Side-chain swaps in a minibinder against a MarR family regulator

The target is a MarR family transcriptional regulator from Actinomycetes. Its binding site is mostly helical, combining a largely nonpolar surface formed by the two ends of the chain with a more polar patch bearing histidine, serine and arginine.

Target sequence: MRIARLVRADSSAEIAPHLYSVLTQLEHQPRTATQLADRDRVSGPAMTRTINALQRLDYVSRSADPDDGRHVIVSLTPEGAKTLRRVKRNRDAWMASRLEKLSDQELTVLAEAARILHKIQEE

Starting binder sequence: QSPSIRRAIKPFNGVIEVLDGYKARYYSRIVDDTDDDDDDDEEIEEEAEEAFEEAMAENLELGLFYALLSILKSIA

The binder has 76 residues and three helices. Helix 1 runs from target M95 and L99 to the polar patch around target H18, S43 and R49. Helix 2 also reaches that patch, while helix 3 lies along the target's C-terminal region, from W94 to Q121. All structures and changes in binding described here come from computation, not experiment. Each mutant is made from the running best, which at first is the starting design.

With F12Y and D32E, both in helix 1, predicted binding comes out far weaker than for the running best. Binder F12 sits among target M95, L99, L110, A111 and A114, and binder D32 hydrogen-bonds to target S43. The mutant cannot be placed reliably on the target. A hydroxyl in a greasy pocket could be costly, as could a longer acid at the hydrogen bond, but the two effects cannot be separated.

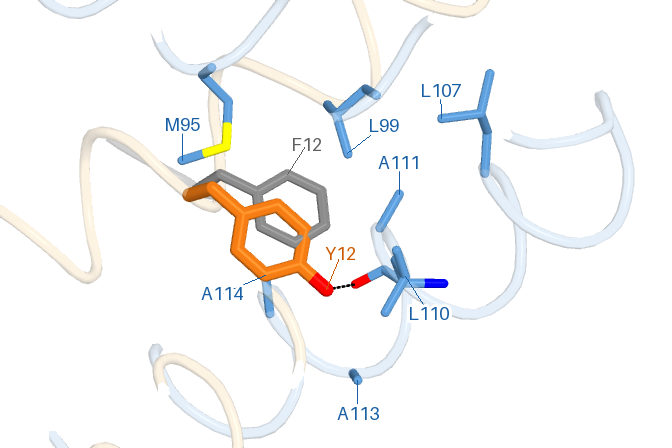
F12Y beside target M95, L99, L110 and A114, with the old side chain gray, the new one orange and target residues blue. Here and below, any dashes link polar atoms that lie close in one sampled model; the text goes by what most predictions agree on, which may be fewer bonds.

Put simply, D38F and E46L are predicted to leave this binder sticking about as before. Binder D38, in a loop, only brushes target R49, and phenylalanine there finds no lasting partner. In helix 2, position 46 trades a glancing contact with target R2 for one with I3. Nonpolar groups seem to offer little where they are hardly buried, and neither swap is kept.

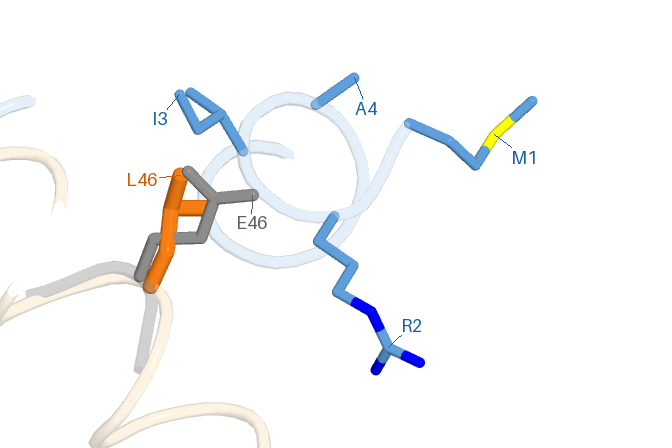
E46L beside target M1, R2, I3 and A4.

E61D is computed to be highly unfavorable for binding. Binder E61, in helix 3, rests against target Q121, whereas the aspartate mutant has no dependable bound structure. The swap keeps the charge but draws it one methylene closer to the backbone and is less favorable to a helix. Either might matter, though the original contact alone does not explain so large a loss.

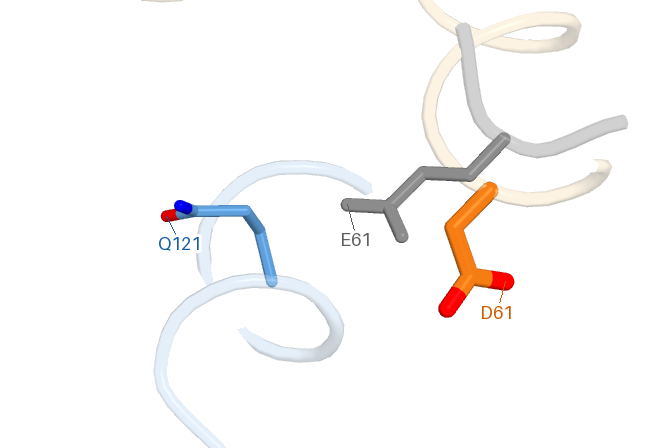
E61D beside target Q121.

With F12L and G14P, modelled binding is much weaker than for the running best, and no convincing complex emerges. Leucine removes the aromatic ring from the pocket around target M95 and L110. Binder G14 only grazes target H118, but proline there lacks the backbone hydrogen that a helix uses and may distort helix 1. Either swap could be responsible.

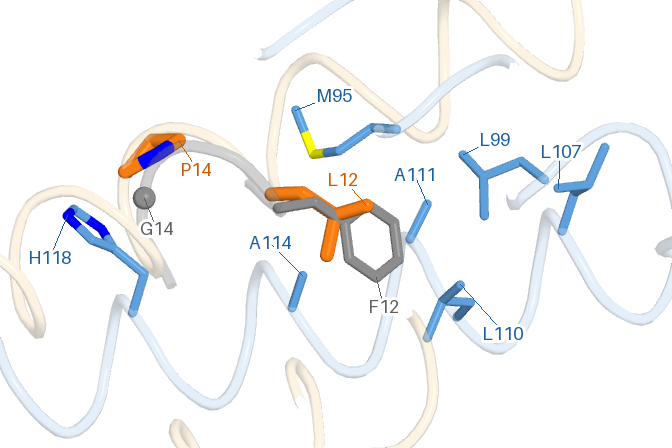
F12L and G14P with target M95, L99, L110, A114 and H118.

V18N and I71Y together make the binder stick far less tightly in the prediction. Binder V18, in helix 1, leans on target Q121, and binder I71, in helix 3, just reaches target L110. The mutant's placement is uncertain, so its new contacts are unknown. Added polarity at the first position and added bulk at the second are both plausible causes.

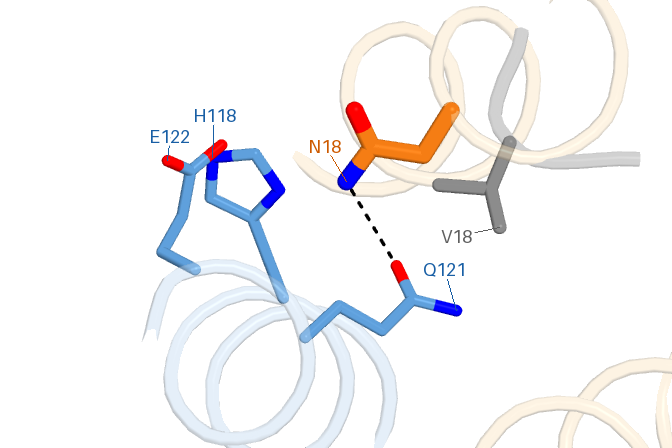
V18N beside target H118, Q121 and E122.

V18L alone is predicted to be strongly unfavorable for binding. Leucine keeps the position next to target Q121 nonpolar, yet again no reliable bound arrangement results. Being hydrophobic is evidently not enough here, and valine's compact shape may be what fits.

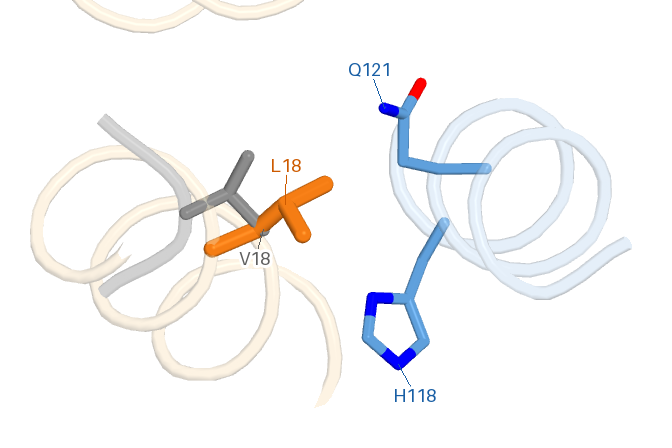
V18L beside target H118 and Q121.

With E61L, computed binding comes out stronger than for the running best. Leucine in helix 3 preserves the contact with target Q121 and adds one with target I120. Since leucine is about as long as the aspartate tried here, its advantage probably lies in offering a neutral, helix-friendly hydrocarbon to the target's isoleucine. This mutant becomes the running best.

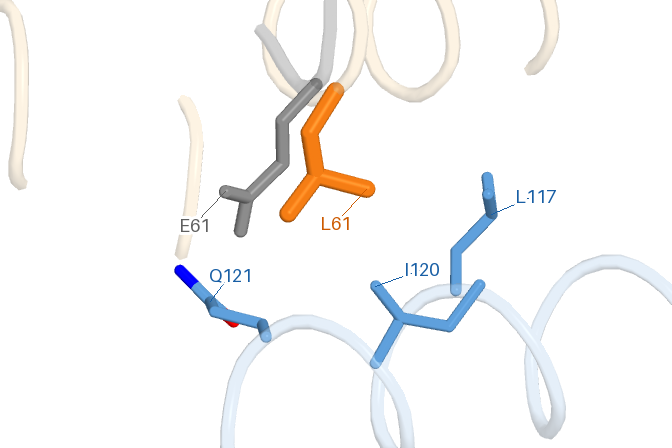
E61L beside target L117, I120 and Q121.

Put simply, D41E, E50K and K73A are expected to make this binder stick more tightly. In helix 2, position 41 keeps its salt bridge to target R49, and position 50 has no persistent target contact in either form. In helix 3, K73 lies against target L6, V7 and W94, and alanine still meets L6 and W94. Binder I9 also gains target L99. Removing a charge from nonpolar surroundings may help, although no swap is isolated. All three are carried forward.

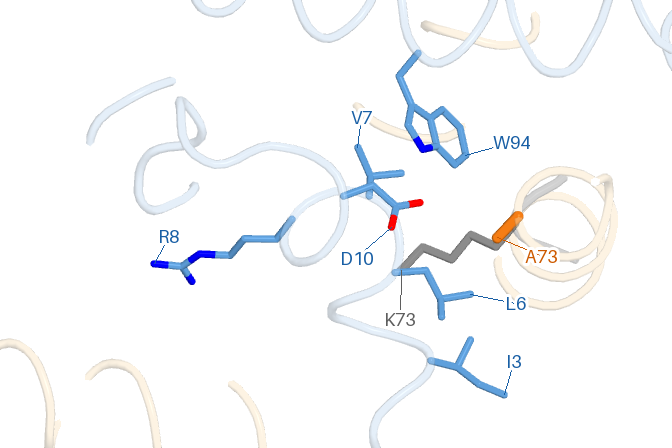
K73A beside target L6, V7 and W94.

F12V is very unfavorable for modelled binding. Valine still touches target M95 and L110 but no longer reaches L99, A111 or A114. Nearby contacts shift too, with binder A8 losing target L107 and binder I9 losing target D92 and M95. This single swap suggests that the pocket needs a large nonpolar group, consistent with the earlier paired swaps at position 12.

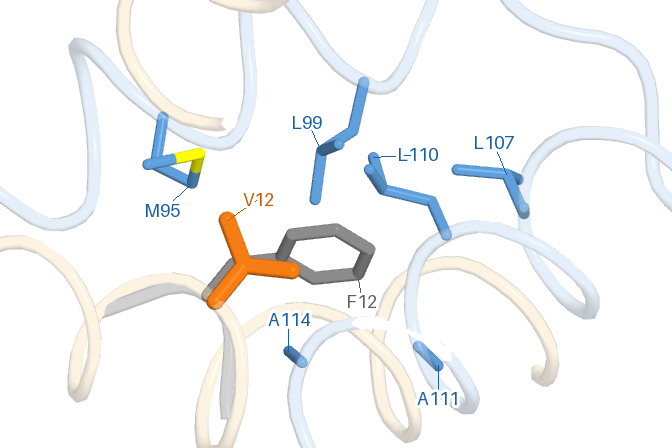
F12V among target M95, L99, L110, A111 and A114.

With G14P and G21R, predicted binding falls far below that of the running best. Neither helix 1 glycine offers much contact: G14 skims target H118, and G21 has no regular partner. Even so, the mutant finds no trustworthy position on the target. Both mutants containing G14P fare badly, which fits a disturbed helix, but each carries a second swap.

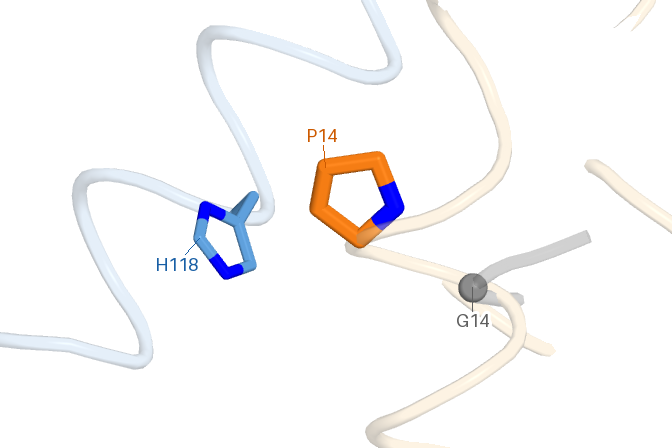
G14P beside target H118.

L72V leaves the binder sticking about as before, according to the prediction. Leucine near the end of helix 3 contacts target M95, while valine meets target W94 and R98 instead. Binder I71 gains target L110 as binder F12 loses target A114, so the changes may offset one another. The running best keeps leucine.

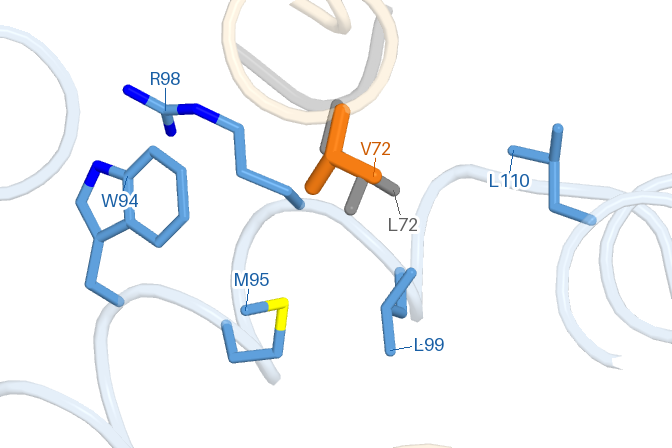
L72V beside target W94, M95 and R98.

The pair I44S and L69V is computed to be unfavorable for binding. Binder I44, in helix 2, lies against target R49, and binder L69, in helix 3, against target W94. Neither smaller replacement holds a contact, and the hydrogen bond from binder Y27 to target R49 also disappears. New contacts elsewhere, such as binder I16 with target W94, apparently do not compensate.

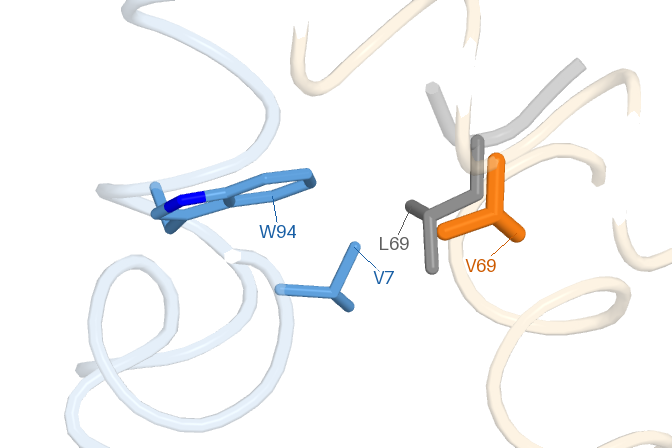
L69V beside target V7 and W94.

With P11M, E49M and I75E, modelled binding comes out far weaker than for the running best. In helix 1, M11 touches target A111, A114 and R115 but lacks the backbone hydrogen bond that P11 makes to target H118. Binder position 49, in helix 2, stays marginal. In the binder's tail, I75 rests on target K101 and L102 and makes a backbone hydrogen bond to R98, whereas glutamate merely brushes K101. Losing either anchor could contribute.

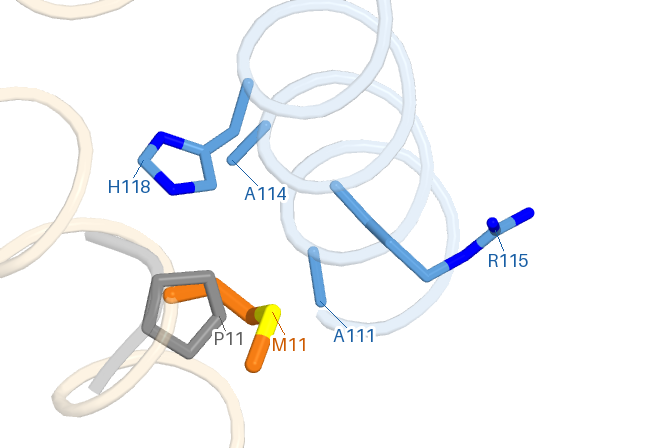
P11M beside target A111, A114, R115 and H118.

Put simply, A8V and K23Y are predicted to make this binder hold the target more tightly. Both lie in helix 1. Alanine reaches only target L107, while valine also meets L99 and A111. Tyrosine keeps lysine's contact with target P17 and adds H18, both rings that suit an aromatic neighbor. Binder S28 gains a hydrogen bond to target S43, although binder F12 loses target M95 and L99. Fuller packing at either swapped position may explain the gain, and both swaps join the running best.

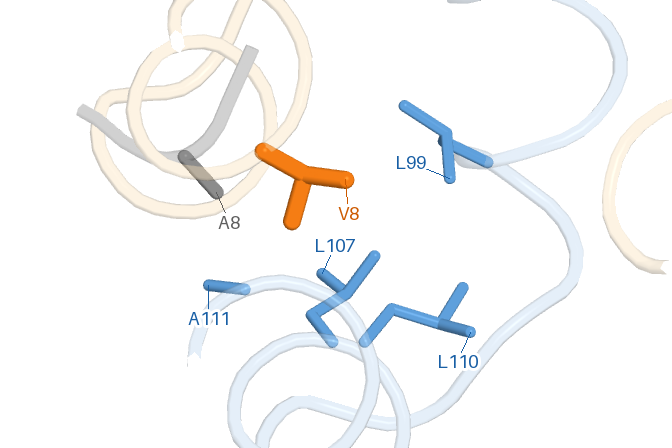
A8V beside target L99, L107, L110 and A111.

L72F is unfavorable for predicted binding. Like leucine, phenylalanine contacts target W94, M95 and L99, and it even adds a backbone hydrogen bond to target R98. The contacts therefore do not explain the loss, though the rigid, larger ring may fit less comfortably.

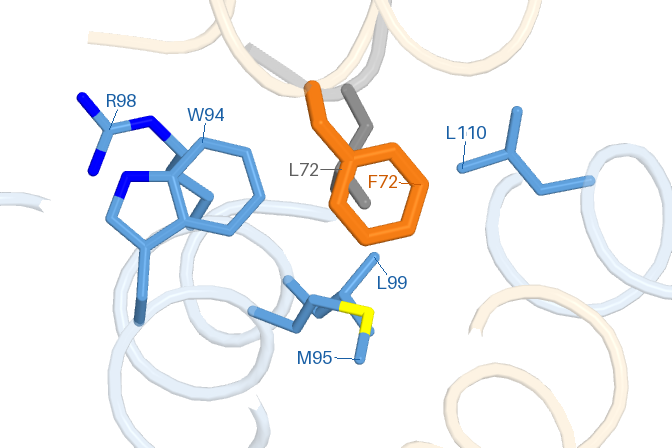
L72F beside target W94, M95, R98 and L99.

With L72V, now in the background containing V8 and Y23, computed binding comes out about equal to the running best. Valine retains target W94 and L99 and exchanges M95 for R98. The position again appears to accept a smaller aliphatic side chain without benefiting from it, and leucine stays.

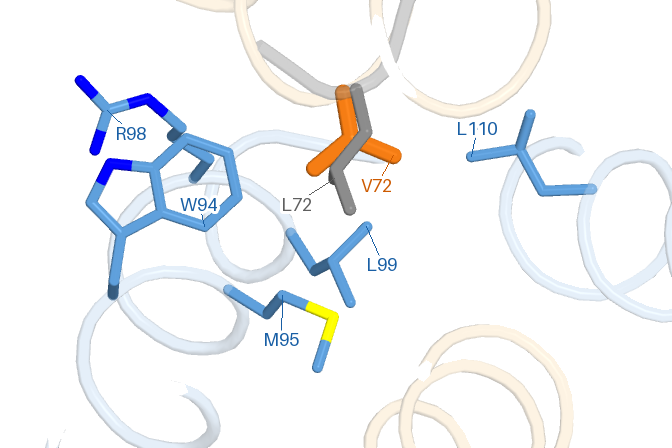
L72V beside target W94, M95, R98 and L99.

P11N is expected to leave the binder sticking much as before. Proline's contact with target A114 and backbone hydrogen bond to H118 give way to a hydrogen bond from asparagine to the backbone of target A111. Binder R7 also forms a salt bridge with target E112. The bond to target H118 thus seems replaceable, which cautions against blaming its loss alone for the P11M mutant's result. The swap is not kept.

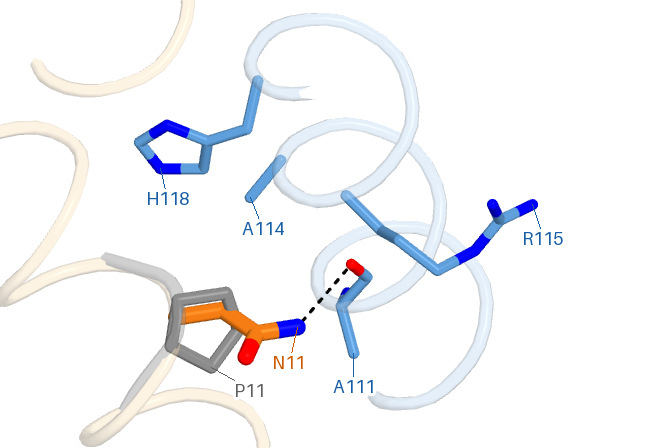
P11N beside target A111, A114 and H118.

R25Q with L72K is highly unfavorable for computed binding. Glutamine in helix 1 stays against target R41 and removes a close pairing of positive charges, which should in principle help. Lysine at binder position 72, however, leaves target W94, M95 and L99 for the positively charged R98, and binder F65 loses target H118 and Q121. A charge at this nonpolar position is the likelier cause, though it is not tested alone.

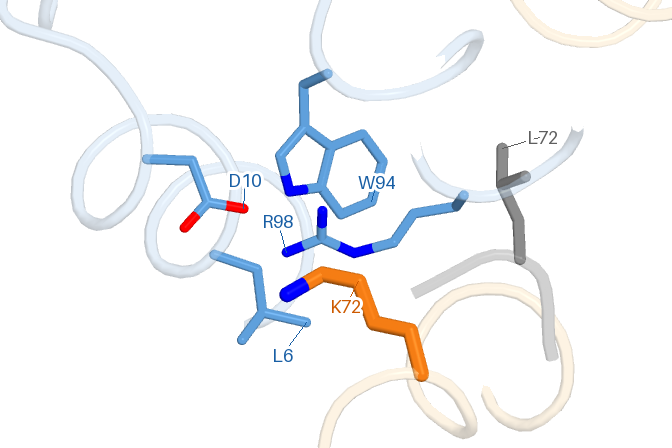
L72K with target L6, D10, W94 and R98, the old binder superimposed on the new pose.

With V15S and Y27S, both in helix 1, predicted binding comes out far weaker than for the running best. Binder V15 lightly touches target A114 and H118, while binder Y27 lies against target H18 and hydrogen-bonds to R49. The mutant yields no reliable complex. Serine is probably too short to do both of tyrosine's jobs, but losing the valine may also matter.

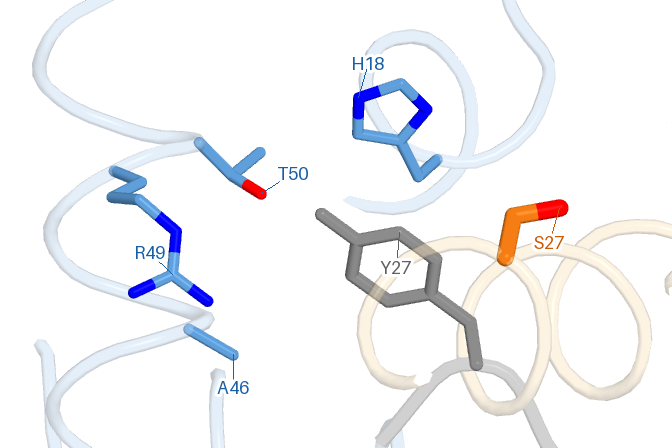
Y27S beside target H18, A46, R49 and T50.

The best design overall carries A8V, K23Y, D41E, E50K, E61L and K73A. It is predicted to bind far better than the starting design, and its interface is modelled with confidence.

Final binder sequence: QSPSIRRVIKPFNGVIEVLDGYYARYYSRIVDDTDDDDDDEEEIEEEAEKAFEEAMAENLLLGLFYALLSILASIA

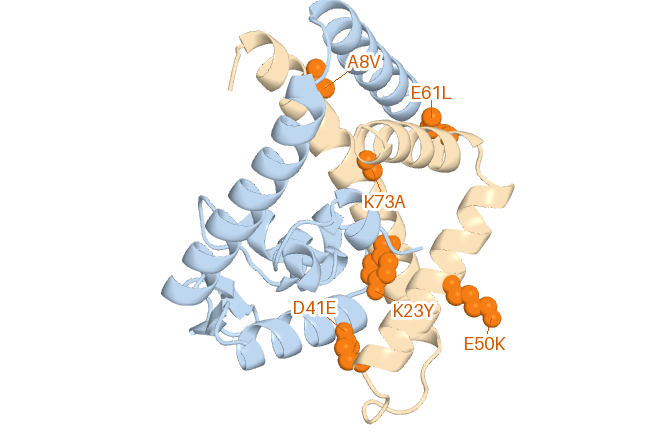
The final complex, with the target pale blue, the binder pale orange and side chains that differ from the start as orange spheres.

The predictions favor a binder that covers the target's C-terminal helices with nonpolar side chains of well-matched size. On the binder, single swaps support phenylalanine at 12 near target L110, valine at 18, leucine at 61 against target I120 and Q121, and leucine or valine at 72 near target W94. Combined swaps give less direct support for valine at 8, leucine at 69, alanine at 73 and isoleucine at 75.

At the polar patch, the favored design sets binder Y23 and Y27 against target H18, surrounds target R49 with binder Y27, E41 and I44, and hydrogen-bonds to target S43 through binder S28 and D32, though none of these is tested singly. The predictions argue against shrinking binder F12, enlarging V18 or L72, and placing aspartate at 61. More tentatively, they disfavor proline at 14, charge at 72 or 75, and trimming Y27 or I44 to serine.